User: A tyrosine near the start of the target chain meets both helices of a 64-residue minibinder. The target is a winged helix-turn-helix transcriptional regulator from the PVC group.

Target sequence: MSVIQVYKCLCDEQRLRILNLLQEGPLCVCHLMEILEADQVKISKQLRYMKQLGMVESERCAQWMIYRLADGGNPLLVENLKCLQDCAGESLAFAADLRKRREVTARGRLDETLCKSVPEIRAEA

Starting binder: SGALMRRLRRLKRELERLTYQIADAALAGDVARHRALTRAIQKVLEKIRLTEEAIEEARRRAAQ

Predicted complex (target, then binder):
């Protein structure tokens, strides 16, 4: 993956918000739709693009698609996520996204028996 | 809003220009330039967000 392709992915506010949210752990598409207040078509298109670039990974769990940050070692992603974290304290949108993530995941926790990868990640990590 | 759409297109062209510049700075190892470009990109992204919110608000009002 080229440096320009990495930065083309990172220089989009919605994709940065997705990455910021996923730093806290995996999320399903429905969580992302609710937190970001975006329709499914837009979110799915962004996630497919980010997955093709190796920024995120996905797993199907019953009727849900679960997304997480890619495991492994794109140094440009890691370095730029640190930059994003530094800017998150200055961005009202990023802080609001993380607060809403906590609310949504507390209220609508996924059934662990339906989504084994999410419970096993928490249980095994 | 045609004016809002024209502003959005202008901002997206600026973002694309900055994207190539920050990639160049990264390849050159130019830390100071990379940091300055990171700040510039963030300002442009904020302007894009505000412009998109204004467009969406106008569409909501039209739809009632």
């Amino acid at each position: 993956m080229s440096v320009i392709q990495v930065y083309k992915c990172l220089c989009d506010e919605q994709r940065l918000r997705i990455l910021n949210l996923l730093q806290e752990g995996p999320l399903c598409v429905c969580h992302l739709m609710e937190i970001l207040e975006a329709d499914q078509v837009k979110i799915s298109k962004q996630l497919r693009y980010m997955k093709q670039l190796g920024m995120v990974e996905s797993e199907r769990c019953a009727q849900w698609m679960i997304y997480r940050l890619a495991d492994g070692g794109n140094p440009l992603l890691v370095e730029n996520l640190k930059c994003l974290q530094d800017c998150a304290g200055e961005s009202l949108a990023f802080a609001a996204d993380l607060r809403k993530r906590r609310e949504v995941t507390a209220r609508g926790r996924l059934d662990e028996t339906l989504c084994k990868s999410v419970p096993e990640i928490r249980a095994e990590a | 809003s045609g004016a809002l759409m024209r502003r959005l297109r202008r901002l997206k062209r600026e973002l694309e220009r900055l994207t190539y510049q920050i990639a160049d700075a990264a390849l050159a190892g130019d830390v100071a330039r990379h940091r300055a470009l990171t700040r510039a990109i963030q300002k442009v992204l904020e302007k894009i967000r505000l412009t998109e919110e204004a467009i969406e608000e106008a569409r909501r009002r039209a739809a009632q």

How do they fit together?

Reply: That tyrosine is the target's Y7. Binder helix 1 lies against it and the target's V3, I4, K8 and C11, while helix 2 reaches target Y7, C11, D12, E13 and C87. All structures and binding effects here come from computation rather than measurement. Each variant is compared with the template, meaning the best design so far.

User: The binder's A23, in helix 1, rests against target I4 and Y7. Is A23->Y an upgrade over the template?

Reply: No, it's a predicted downgrade. The variant has no reliably modelled position on the target, so its contacts are unknown. A tyrosine ring may need more room than alanine's methyl group has here.

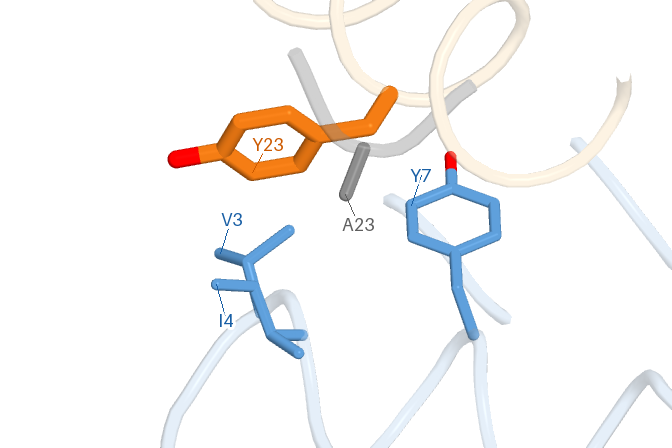
A23->Y, with the old side chain gray, the new one orange, and target V3, I4 and Y7 blue. The close-ups each come from a single predicted structure, whose polar contacts are dashed; the text goes by what most predictions agree on, which may be fewer bonds.

User: Binder I22 in helix 1 touches target Y7, and binder I41 in helix 2 touches target C11. Do I22->V and I41->L together disrupt association?

Reply: Yes, association is predicted to suffer, so both isoleucines stay. The modelled arrangement is uncertain. Shortening one side chain and moving the other's branch may spoil a close fit, but neither change can be blamed individually.

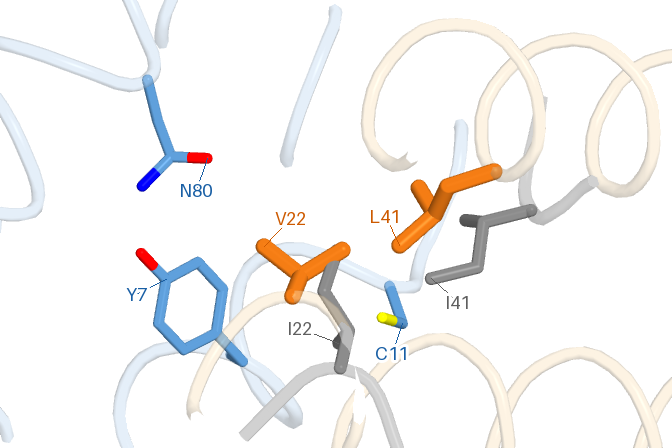
I22->V and I41->L beside target Y7, C11 and N80.

User: Binder E57, in helix 2, has no lasting target contact. Sort E57->R into one of three bins: stronger binder, weaker binder, or no change.

Reply: No change in predicted binding, and E57 stays. Arginine finds no consistent partner either, which probably explains why reversing the charge matters so little.

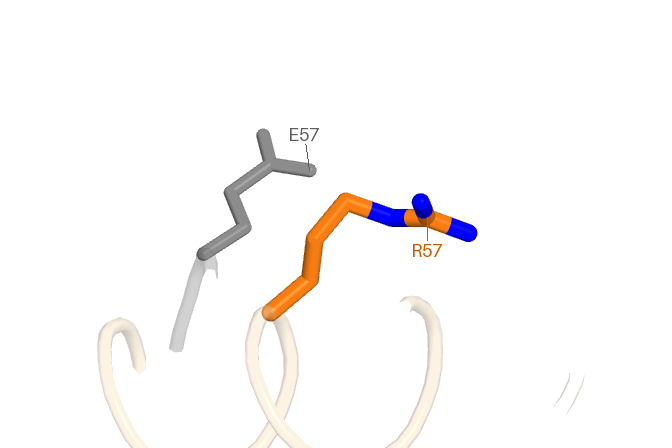
E57->R, with no target residue near enough to draw.

User: Binder Q42, in helix 2, lies against target C87. Say what Q42->M does to the interaction.

Reply: It tightens the predicted interaction greatly, and M42 enters the template. Methionine settles against target F94, while the binder's R39 gains a salt bridge to target E90. A flexible, nonpolar side chain probably suits this aromatic neighbour better than a polar amide does.

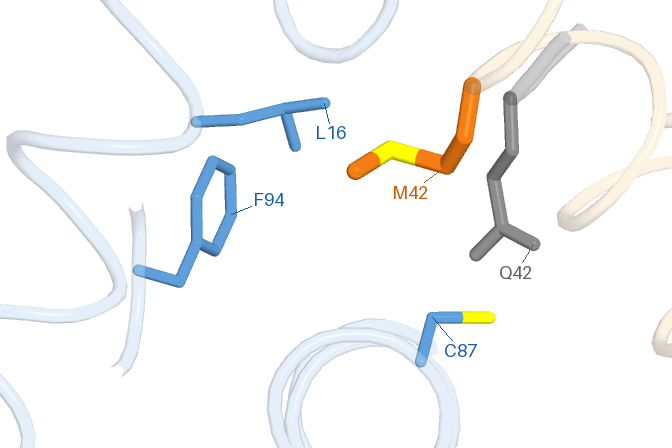
Q42->M among target L16, C87 and F94.

User: In this template, binder L15 in helix 1 only grazes target C11. Is L15->A an upgrade?

Reply: No, it's a computed downgrade, so L15 stays. Alanine has no steady hold on the target, although binder R35 gains contact with target C83, and binder R39 and M42 with target C87. These contacts don't explain the decline; perhaps leucine helps support the binder's own fold.

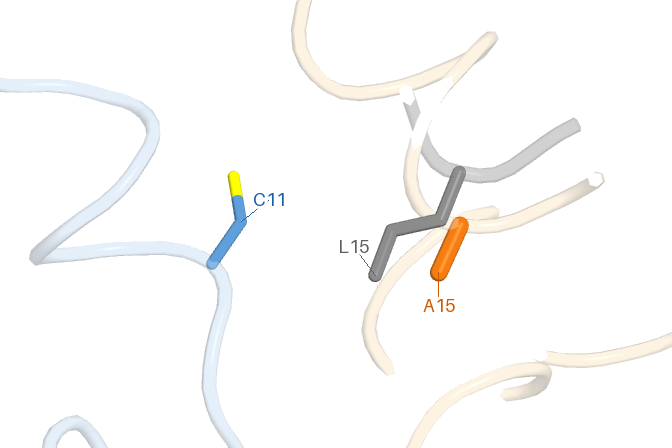
L15->A near target C11.

User: Binder T19 in helix 1 touches target Y7, K8 and C11. Binder H34 in helix 2 hydrogen-bonds to target Y7 and N80 and touches C83. Do T19->W and H34->V disrupt association?

Reply: Yes, severely, according to the prediction, and neither is kept. No dependable structure emerges. Tryptophan may crowd the interface, and valine's side chain cannot make histidine's hydrogen bonds, but the two effects can't be separated.

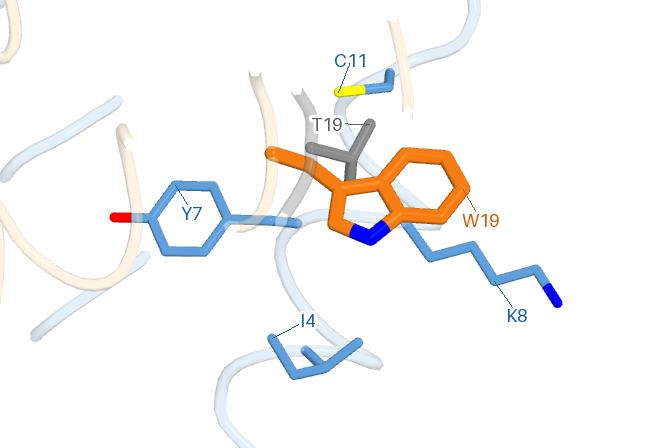
T19->W beside target I4, Y7, K8 and C11.

User: Back at binder A23, against target I4 and Y7, which bin takes A23->W: stronger, weaker or no change?

Reply: A much weaker binder is predicted, so alanine remains. The complex is again too uncertain to read contacts from. Tyrosine and the larger tryptophan both lose ground here, suggesting that helix 1 sits too close to the target for a bulky ring at this spot.

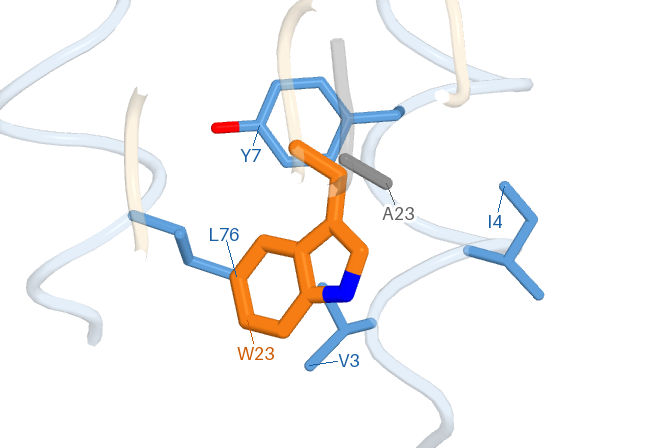
A23->W with target V3, I4, Y7 and L76.

User: Binder A26 in helix 1 touches target Y7, while binder V31 in helix 2 has no regular partner. What do A26->F and V31->K do to the interaction?

Reply: They tighten it in the prediction, and both join the template. F26 spreads across target V3, Y7, P75, L76 and E79, and K31 forms a salt bridge with that same E79. Binder R35 also gains contact with target D86, and binder M42 with target C87. Covering nonpolar surface and pairing opposite charges could each help, though neither change is tested alone.

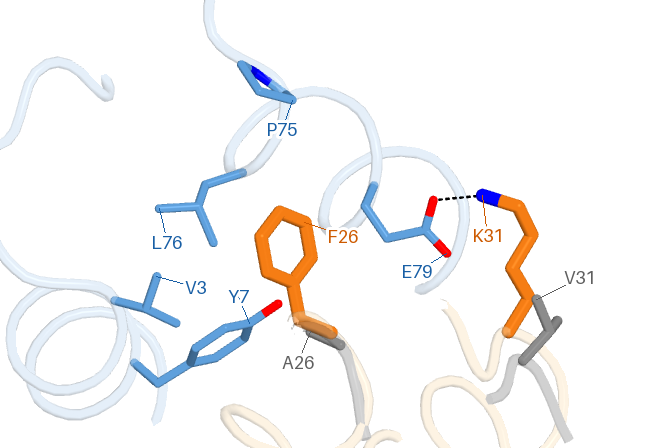
A26->F and V31->K with target V3, Y7, P75, L76 and E79.

User: Binder L45, in helix 2, sits against target C11, D12 and E13. Is L45->V an upgrade?

Reply: No, it's a large predicted downgrade, and leucine stays. Valine touches target D12, E13 and L16 but loses C11, and binder R35 comes away from target D86. Shorter and branched nearer the backbone, valine probably fits the target's loop less well, and it is also less suited to a helix.

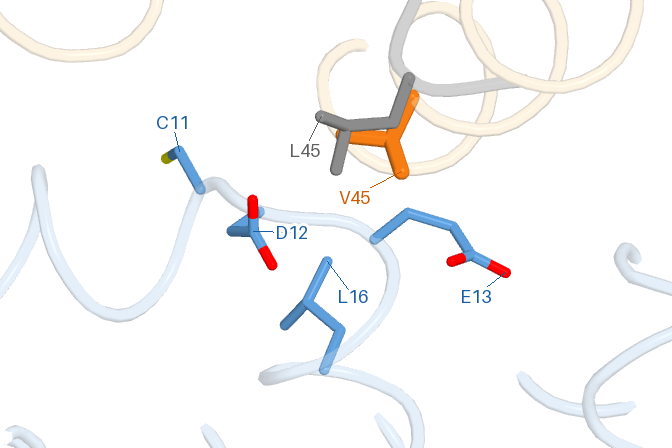
L45->V next to target C11, D12, E13 and L16.

User: Binder R39, in helix 2, leans on target C87. Does R39->N disrupt association?

Reply: Yes, computed association is weakened, so R39 is retained. Asparagine only brushes target C87, and binder R35 loses contact with target D86. Arginine's length probably matters, and its charge may suit this acidic stretch of the target.

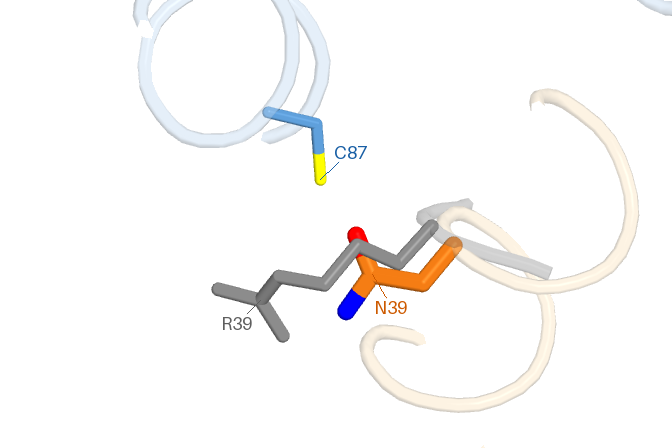
R39->N beside target C87.

User: In helix 1, binder T19 touches target Y7, K8 and C11, while binder Y20 touches target I4 and K8 and hydrogen-bonds to the latter. Sort T19->M with Y20->M: stronger, weaker or no change.

Reply: Far weaker predicted binding, and neither is carried forward. M19 keeps threonine's neighbours, but M20 retains only target I4. Losing the hydrogen bond to target K8 is a plausible cost, though the longer side chain at binder position 19 may also contribute.

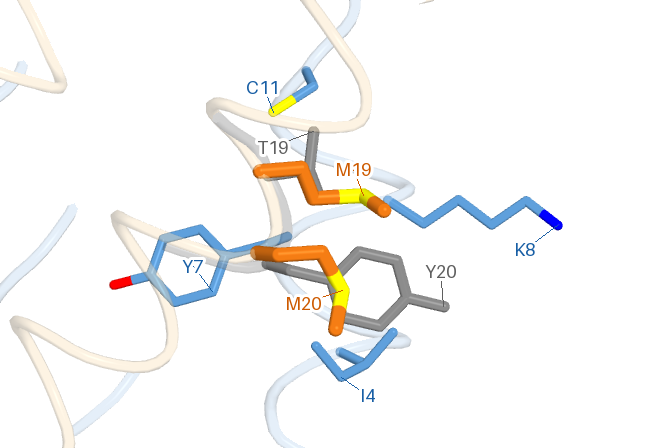
T19->M and Y20->M with target I4, Y7, K8 and C11.

User: Returning to binder L45, on target C11, D12 and E13, say what L45->H does to the interaction.

Reply: It loosens the modelled interaction considerably, and the template stands. Histidine hydrogen-bonds to the backbone of target C11 and touches D12 and E13. Binder H34 gains packing against target N80, but binder R49 loses its packing against target E13. Taken with valine, this suggests that leucine's shape and nonpolar character together matter more than an added hydrogen bond.

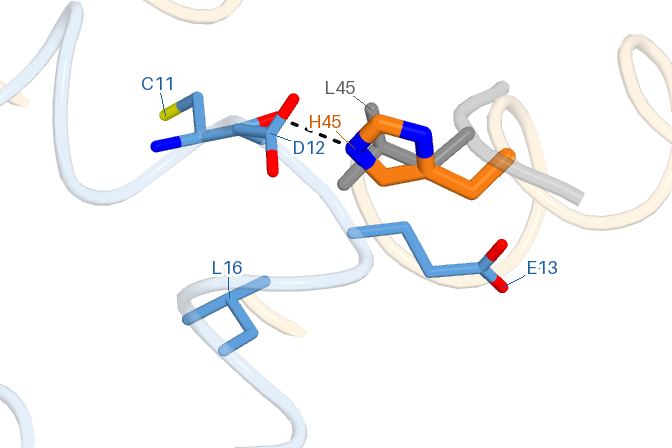
L45->H among target C11, D12, E13 and L16.

User: Binder L15 makes only glancing contact with target C11. Is L15->I an upgrade?

Reply: No, it's predicted to be a sideways move, so leucine stays. Isoleucine skims target C11 just as lightly. Since alanine fares worse, nonpolar bulk seems to count here more than exact branching.

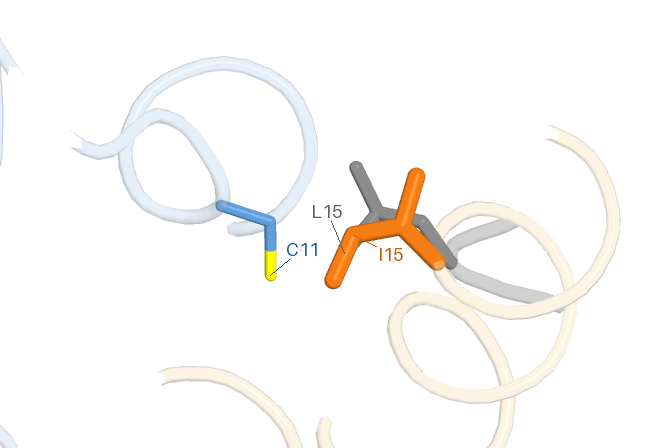
L15->I near target C11.

User: Binder R49, in helix 2, lies along target E13 and forms a salt bridge with it. Does R49->H disrupt association?

Reply: Yes, association is expected to weaken, and R49 remains. Histidine still touches target E13 and hydrogen-bonds to it, but the salt bridge is gone. A shorter, mostly neutral side chain is probably a poorer partner for glutamate.

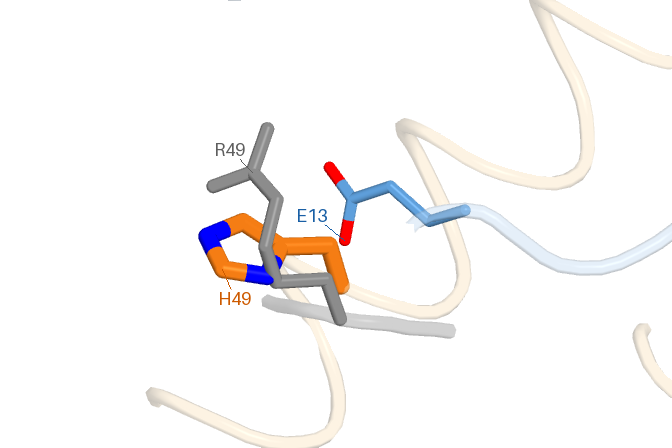
R49->H beside target E13.

User: Binder T38, in helix 2, touches target C83 and C87. Does T38->F go under stronger, weaker or no change?

Reply: Stronger, by prediction, and F38 joins the template. The ring keeps both cysteines and adds target L16, N80 and L84. Binder H34 loses contact with target C83, and binder R35 loses its packing and salt bridge with target D86. Filling this largely nonpolar space apparently outweighs those losses.

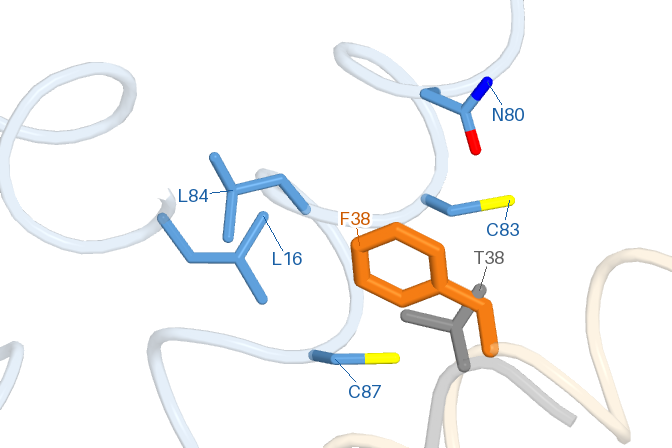
T38->F among target L16, N80, C83, L84 and C87.

User: Binder K31, in helix 2, has a salt bridge to target E79. What does K31->H do to the interaction?

Reply: Nothing notable; the predicted interaction holds, and lysine stays. Histidine hydrogen-bonds to target E79 instead. Either a polar partner is enough here, or this position contributes little.

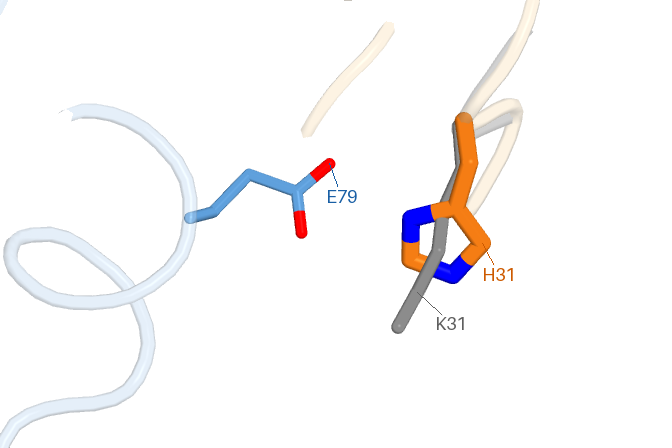
K31->H beside target E79.

User: Which design ranks best overall?

Reply: The one carrying Q42->M, A26->F, V31->K and T38->F. Its predicted binding is far better than the starting binder's, and its interface is modelled with confidence.

Its sequence is: SGALMRRLRRLKRELERLTYQIADAFLAGDKARHRALFRAIMKVLEKIRLTEEAIEEARRRAAQ

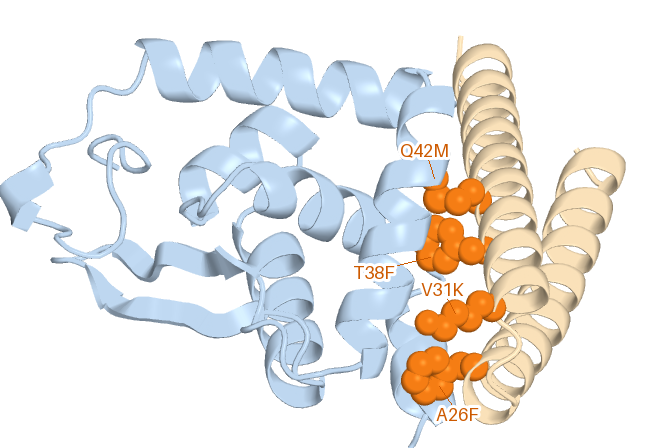
The whole final complex, with the target pale blue, the binder pale orange and the side chains that differ from the start as orange spheres.

User: What does this target want from a binder?

Reply: The predictions favor large nonpolar side chains where there is room: binder F38 against target L16, C83, L84 and C87, and binder M42 against target L84, C87 and F94. They also favor binder F26 across target V3, Y7 and L76, though its benefit is seen only together with binder K31, which faces target E79 and can be histidine instead.

Elsewhere they prefer binder L45 on target C11, D12 and E13, and long, positive side chains at binder R49, paired with target E13, and binder R39, reaching target C87 and E90. Around target Y7, K8 and C11, they favor keeping binder T19, Y20, I22, H34 and I41, on evidence from paired changes only.

They disfavor bulky rings at binder position 23, valine or histidine at 45, shorter neutral replacements for R39 or R49, and trimming L15 to alanine, even though it hardly meets the target.